Design review: a minibinder against Nocardiopsis Cmr5

The starting design was a 76-residue helical minibinder set against a largely helical face of Cmr5, a CRISPR type III-B/RAMP module-associated protein from Nocardiopsis.

Target sequence: MSTAKRLDNQMAGLAYQILQPGFTLEVRTRMRQLPARLRGGGLAATYAFILSHSGQANAVEKAYTRLAEVIARYVAEHRLIPDGPEQMDPYLFLEQLSKSKMTPTTYTRISLRVEALAGWMSRLSDALEPQSDQGGDRGQE

Starting binder sequence: NDEEDYLSVLFKSEGFGNPERFERSFKRMIDELEYNAKRASPKRRKIYKKIIKLVKRIYRNFKKYARRAARRRRRR

Predicted starting complex, target first:
Amino acid sequence: MSTAKRLDNQMAGLAYQILQPGFTLEVRTRMRQLPARLRGGGLAATYAFILSHSGQANAVEKAYTRLAEVIARYVAEHRLIPDGPEQMDPYLFLEQLSKSKMTPTTYTRISLRVEALAGWMSRLSDALEPQSDQGGDRGQE
Amino acid sequence: NDEEDYLSVLFKSEGFGNPERFERSFKRMIDELEYNAKRASPKRRKIYKKIIKLVKRIYRNFKKYARRAARRRRRR
């Protein structure tokens, strides 16, 4: 299987995962905002913001939860943290960034890879129609 | 020189050309998290405290690393 076909399969798998039931307007909006937030605030501040707004109470909280989970999963599956966990929830990912052995070089590599993921998610979310957002109150922020 | 290369990598990764802007951004985020934690339910407040602890550690580690580089420079 060629390298181009393998990459297409990876993108299709990620698209399927992102666009499971619950691809709401709130998810699309946050995916579209994410590249700019990362460029402006950096990885750690942006991820802490996402995680602090995560939850299950409403569509906005669920959207932030999905972003946090997709990012943590991506980092773990691609082994971006040397000697790091093979699976990560969002809190474990933030904890990994906070360890004293986390070097600026490793942090930078992770940040660039997450920015690339965010760009891809943003473009994908632009191409797709969101499902209904009849899930209750949308929170501010 | 190795110090200049290292600082360039740090600044490129965060989009920072200004360490003061980086510090201000983290301080503002921590202040907002602390403000929201005080207004949160007891359950949500525990989540905020965990996040705040980790963010402060990230910030200290970056400042710590810059201080080590400055110390090595003085010993030359």

The binder's third helix made most of the contacts, running from Arg44, beside the target's Ser52, Ser54 and Glu61, through Ile51, Leu54 and Ile58 to Tyr65, on the target's Pro104. The first helix lay against the target's Pro104, Tyr107 and Thr108, and the second against its Ala44 and Phe49.

All structures and outcomes here were calculated by a predictive model, not measured in an experiment. Each variant was made from, and compared with, the best design up to that point, called the parent. Swaps always refer to binder positions.

Variant 1. R44Q+L54K was strongly disfavored by the calculation. In the parent, the binder's Arg44 formed a salt bridge with target Glu61 and hydrogen bonds to the backbone of target Ser52 and Ser54, while the binder's Leu54 rested on target Leu94, Glu95 and Ser98. The variant could not be placed reliably. Removing one charge and putting another on a packing surface could each have been costly.

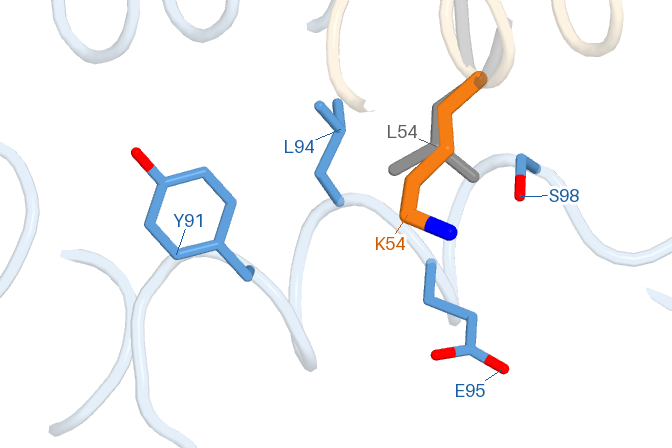
L54K is shown with target Tyr91, Leu94, Glu95 and Ser98, with the old side chain in gray, the new one in orange and the target's residues in blue. Each close-up shows one of several predicted models, with close polar atoms joined by dashes; the text follows the consensus of the predictions, so the two can differ.

Variant 2. With F26A+Y65V, predicted affinity decreased. The binder's Phe26 had touched target Ala44, whereas alanine made no consistent contact. Valine at 65 still reached target Pro104, as tyrosine had. Elsewhere, the binder's Glu14 lost its hydrogen bond to target Tyr107, and its Leu54 left target Ser98. Losing aromatic surface was a plausible cause, though the two swaps could not be separated.

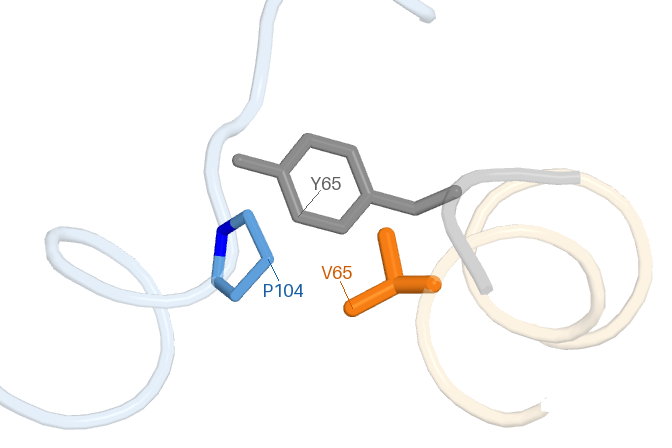
Y65V is shown beside target Pro104.

Variant 3. Y6F+I58N was much less likely to bind, by the model, and gave no trustworthy pose. The binder's Tyr6 had lain on target Pro104, and its Ile58 against target Ala44, Leu97 and Ser98. Putting a polar amide on that mostly nonpolar patch seemed more disruptive than removing a tyrosine hydroxyl, but neither swap was tested alone.

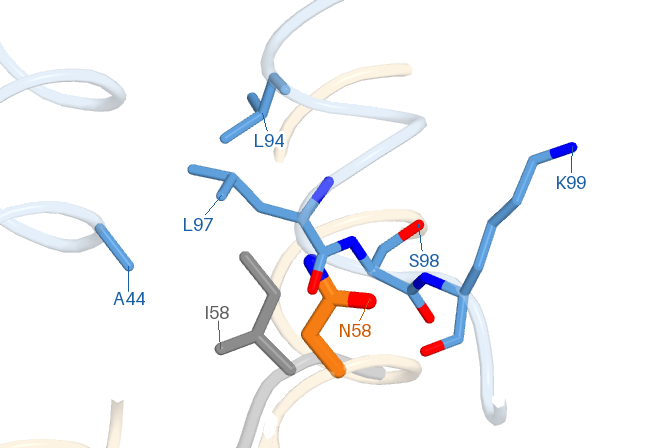
I58N is shown with target Ala44, Leu94, Leu97, Ser98 and Lys99, with the variant laid onto the parent's pose.

Variant 4. M29F was predicted to stabilize the complex and became the parent. In the second helix, methionine had touched target Phe49; phenylalanine sat on target Ala48 instead. The pose shifted, and the binder's Tyr65 gained contact with target Thr103 and a hydrogen bond to the backbone of target Ser100. The binder's Glu14 and Ile51 left target Tyr107 and Tyr91, respectively. A rigid ring may have covered the small alanine side chain better and reseated the binder.

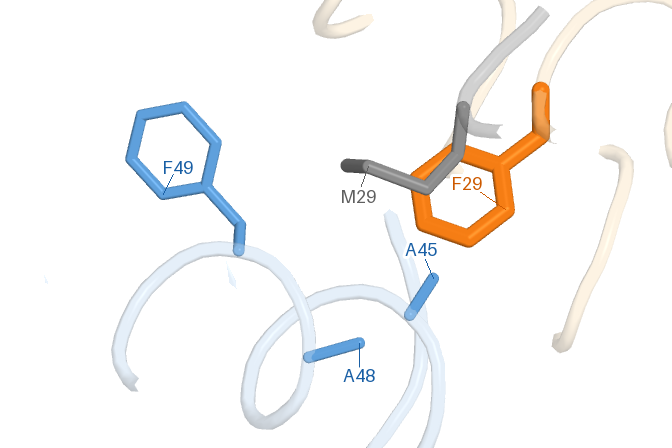
M29F is shown with target Ala45, Ala48 and Phe49.

Variant 5. For D5E, predicted affinity was lower. Neither acidic side chain held a lasting contact with the target from this first-helix position. The pose nevertheless moved: the binder's Ile51 regained target Tyr91, while its Tyr65 lost the links to target Ser100 and Thr103. Those losses may have mattered, but the contacts did not show why one extra methylene moved the binder.

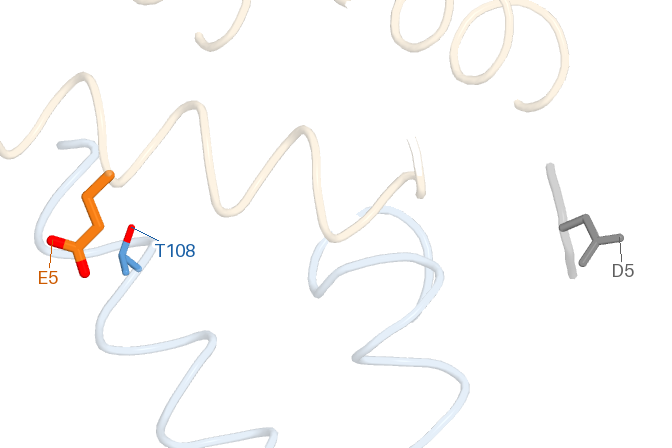
D5E is shown near target Thr108, with the parent binder laid onto the new pose.

Variant 6. R57F was predicted to destabilize the complex severely. The binder's Arg57 had leaned on target Ser98, and with phenylalanine there the model found no dependable arrangement. That lone contact hardly explained so large a drop. Possibly a flexible, charged side chain suited the polar surroundings of target Glu95 and Ser98 better than a rigid hydrophobic ring.

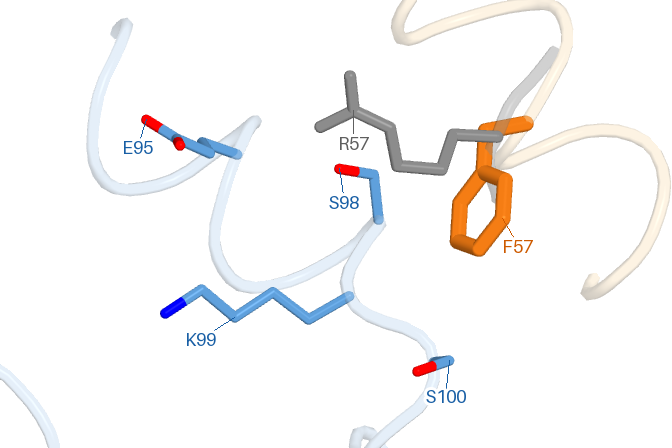
R57F is shown with target Glu95, Ser98, Lys99 and Ser100.

Variant 7. Y65W was favored by the calculation and was carried forward. Tyrosine had touched target Thr103 and Pro104 and hydrogen-bonded to the Ser100 backbone. Tryptophan gave up that bond but spread across target Met102, Thr103, Pro104 and Tyr107. As the pose adjusted, the binder's Tyr6, Val9 and Leu10 picked up target Thr105, Thr108 and Tyr107, respectively, while its Asn61 lost a hydrogen bond to the target's Ser98 backbone. The broader packing apparently outweighed the lost polar contacts.

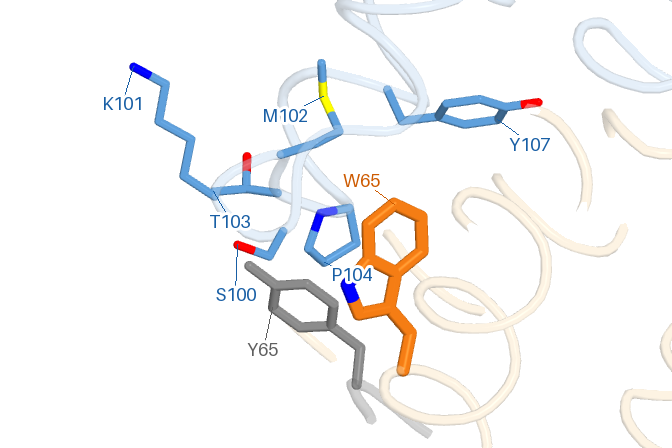
Y65W is shown with target Ser100, Lys101, Met102, Thr103, Pro104 and Tyr107.

Variant 8. Predicted affinity decreased sharply with L54V+I58Y. Valine at 54 kept target Leu94 and Glu95 and traded Ser98 for Tyr91. Tyrosine at 58 kept target Ala44 and Ser98 and hydrogen-bonded to Tyr107, but lacked isoleucine's packing on Leu94 and Leu97. The binder's Ile51, Phe62 and Lys64 also lost contacts, although its Asn61 regained one. The pair probably fitted the leucine patch poorly, and new hydrogen bonds did not compensate.

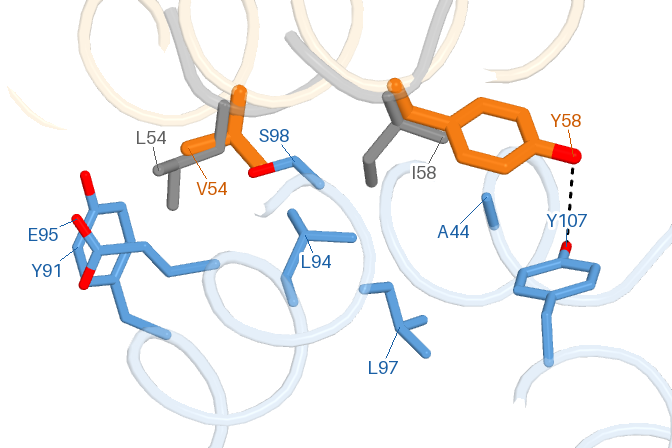
L54V+I58Y is shown with target Ala44, Tyr91, Leu94, Glu95, Leu97, Ser98 and Tyr107.

Variant 9. L33H+K50F was less likely to bind, by the model. The binder's Leu33 had only grazed target Ser52, and histidine formed a hydrogen bond to it. Phenylalanine at 50 lay on target Tyr91, as lysine had, and the binder's Ile47 joined it there. However, the binder's Phe26 came away from target Ala44 and Ala45, a loss that may have outweighed those gains.

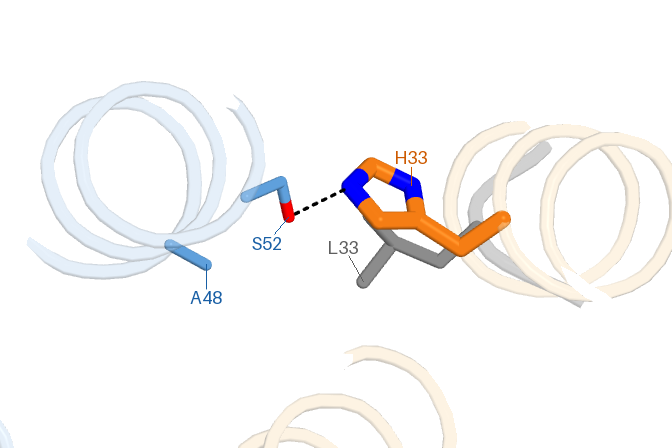
L33H is shown with target Ala48 and Ser52.

Variant 10. F16L left predicted affinity essentially unchanged and was not kept. Neither side chain engaged the target consistently from this binder loop, so the ring appeared to add little to the interface.

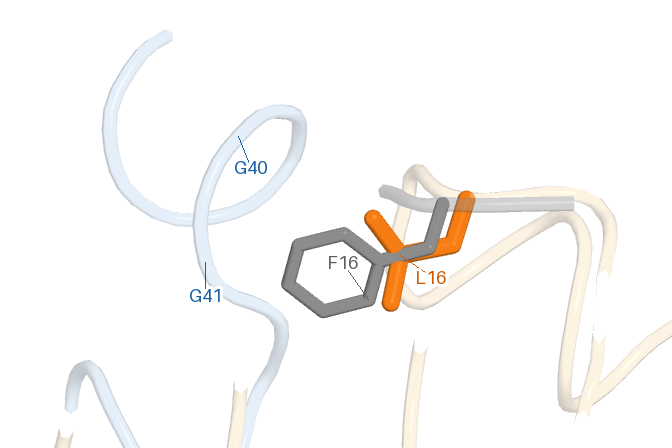
F16L is shown near target Gly40 and Gly41.

Variant 11. Y6L+L33I was disfavored by the calculation. Leucine at 6 kept tyrosine's packing on target Thr105 and Thr108, but the backbone hydrogen bond to Thr108 disappeared. Isoleucine at 33 sat more firmly on target Ser52, and the binder's Phe26 again left target Ala44 and Ala45. Both swaps at 33 had thus coincided with this loss, suggesting an effect on how the second helix sat, though each came with another swap.

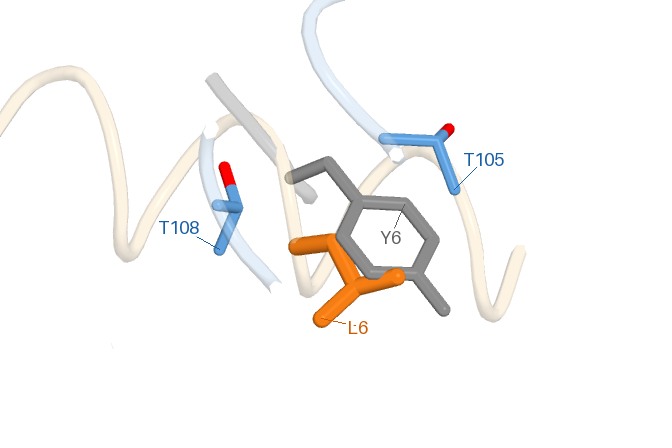
Y6L is shown with target Thr105 and Thr108.

Variant 12. With V9M+W65K, predicted affinity was far lower. The binder's Val9 had touched target Thr108 and Leu112, while methionine settled on neither. Lysine at 65 hydrogen-bonded to the target's Ser100 backbone but retained only Pro104 from tryptophan's broad footprint. The binder's Arg57 and Asn61 gained hydrogen bonds to target Ser98, while its Tyr6, Phe26 and Ile58 each lost some packing. Polar gains again seemed a poor exchange for nonpolar contact, although the damage could not be assigned to one swap.

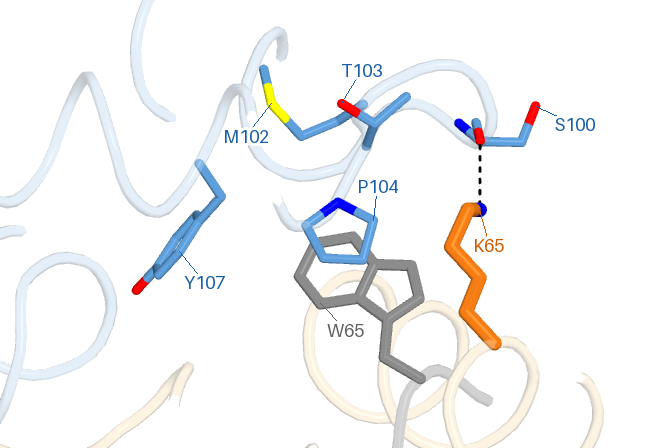
W65K is shown with target Ser100, Met102, Thr103, Pro104 and Tyr107.

Variant 13. The calculation rated E3V+L54M about level with the parent, which stayed in place. The binder's Glu3 had just brushed target Pro104, and valine made no regular contact. Methionine at 54 held target Leu94 and Glu95 but not Ser98, and the binder's Ile58 slipped off target Leu94. A flexible nonpolar side chain seemed an acceptable substitute for leucine, at least in this pairing.

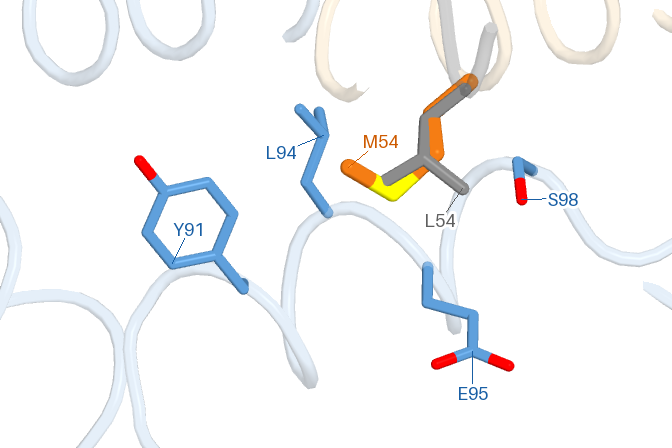
L54M is shown with target Tyr91, Leu94, Glu95 and Ser98.

Variant 14. R44I caused a large decrease in predicted affinity. Isoleucine could replace neither arginine's salt bridge with target Glu61 nor its hydrogen bonds to the target's Ser52 and Ser54 backbone, and it found no stable contact of its own. The binder's Phe26 also left target Ala44 and Ala45. This single swap pointed to the binder's Arg44 as an anchor, and its loss may have been enough to explain variant 1.

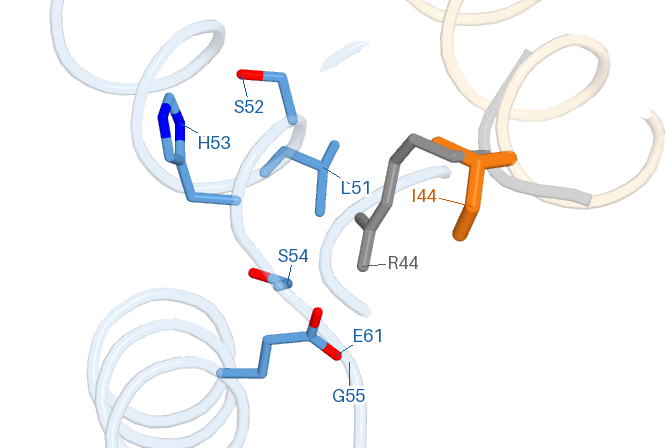
R44I is shown with target Leu51, Ser52, His53, Ser54, Gly55 and Glu61.

Variant 15. Predicted affinity increased with R21K+E23L, and the pair was adopted. Neither second-helix position had a persistent target contact before or after. The binder's Glu3 gained packing on target Pro104, while its Ile51 lost target Tyr91. These small changes did not explain the improvement. An indirect effect through the binder's fold or charge was possible, and neither swap could be credited alone.

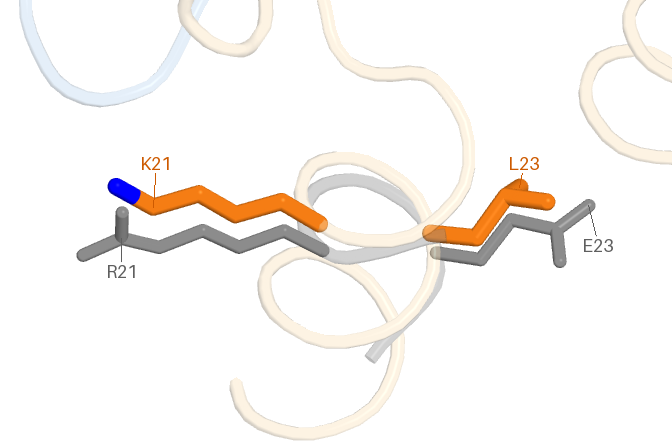
R21K+E23L is shown, with no target residue close enough to be drawn.

Variant 16. I47K was neither favored nor disfavored by the calculation, so the parent was retained. Isoleucine had made only glancing contact with target Tyr91. Lysine lay against target Ser52 and Tyr91 and hydrogen-bonded to target Ser54 and the backbone of Leu51 and Ser54. But the pose shifted, taking the binder's Glu3 off target Pro104 and its Tyr6 off target Thr105 and Thr108. Gains at one end of the interface apparently offset losses at the other.

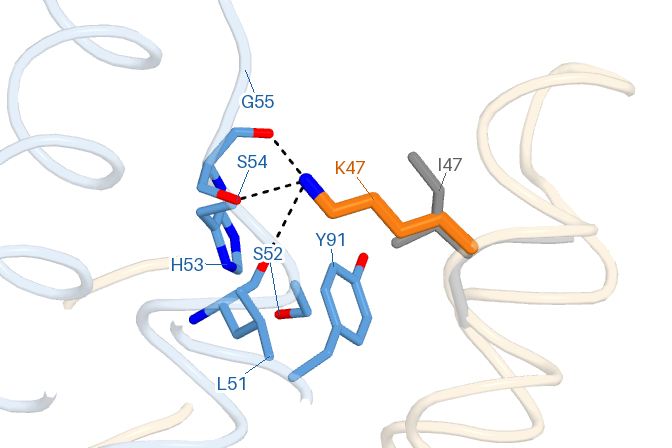
I47K is shown with target Leu51, Ser52, His53, Ser54, Gly55 and Tyr91.

Variant 17. V9L was about as likely to bind as the parent, by the model, and was not taken up. Valine and leucine both rested on target Thr108, so the extra carbon seemed to offer nothing new.

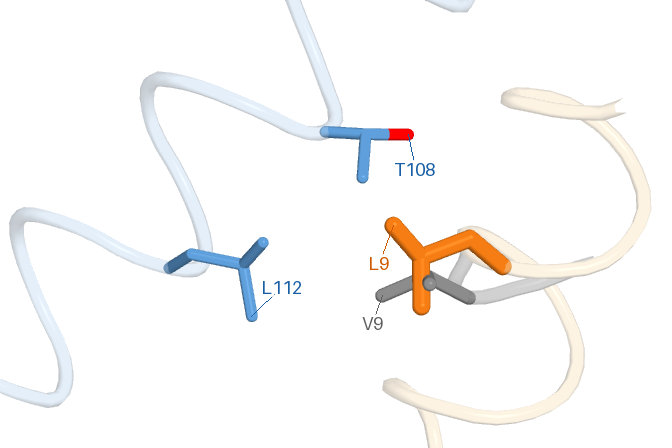
V9L is shown with target Thr108 and Leu112.

The best design overall was variant 15, which carried R21K+E23L+M29F+Y65W. Its predicted affinity was far higher than that of the starting design, and its interface was modelled with confidence.

Final binder sequence: NDEEDYLSVLFKSEGFGNPEKFLRSFKRFIDELEYNAKRASPKRRKIYKKIIKLVKRIYRNFKKWARRAARRRRRR

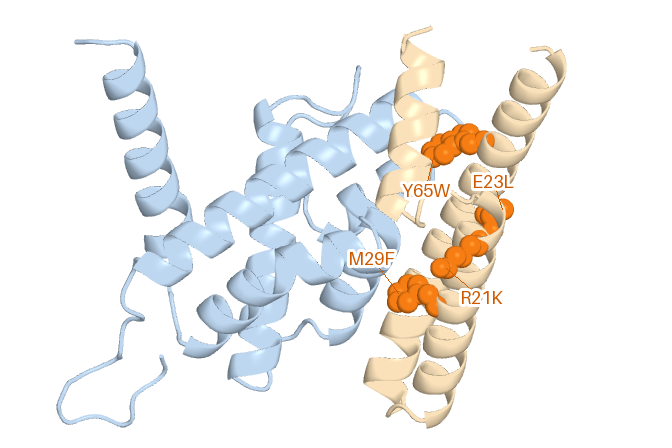
The whole final complex is shown with the target in pale blue, the binder in pale orange and the side chains that differ from the start as orange spheres.

Against this target, the predictions favored broad nonpolar packing with a charged anchor at one end. That anchor was arginine at binder position 44, reaching target Glu61 and the nearby backbone. At the other end, tryptophan at binder position 65 covered the target's Met102, Thr103, Pro104 and Tyr107. Between them, the preferred binder residues were leucine or perhaps methionine at 54, isoleucine at 58 over the target's Leu94 and Leu97, and arginine rather than phenylalanine at 57. The binder's Phe26 and Phe29 covered the target's Ala44, Ala45, Ala48 and Phe49, while its Tyr6 and either valine or leucine at 9 met target Thr108.

The predictions argued against replacing the binder's Arg44 with an uncharged residue and, on evidence from paired swaps, against shrinking its aromatic side chains, putting asparagine or tyrosine at 58, or disturbing Leu33. Added hydrogen bonds brought no predicted benefit when packing was lost alongside them. Positions away from the interface could shift the prediction in either direction, so the calculation favored judging each swap by its effect on the whole pose.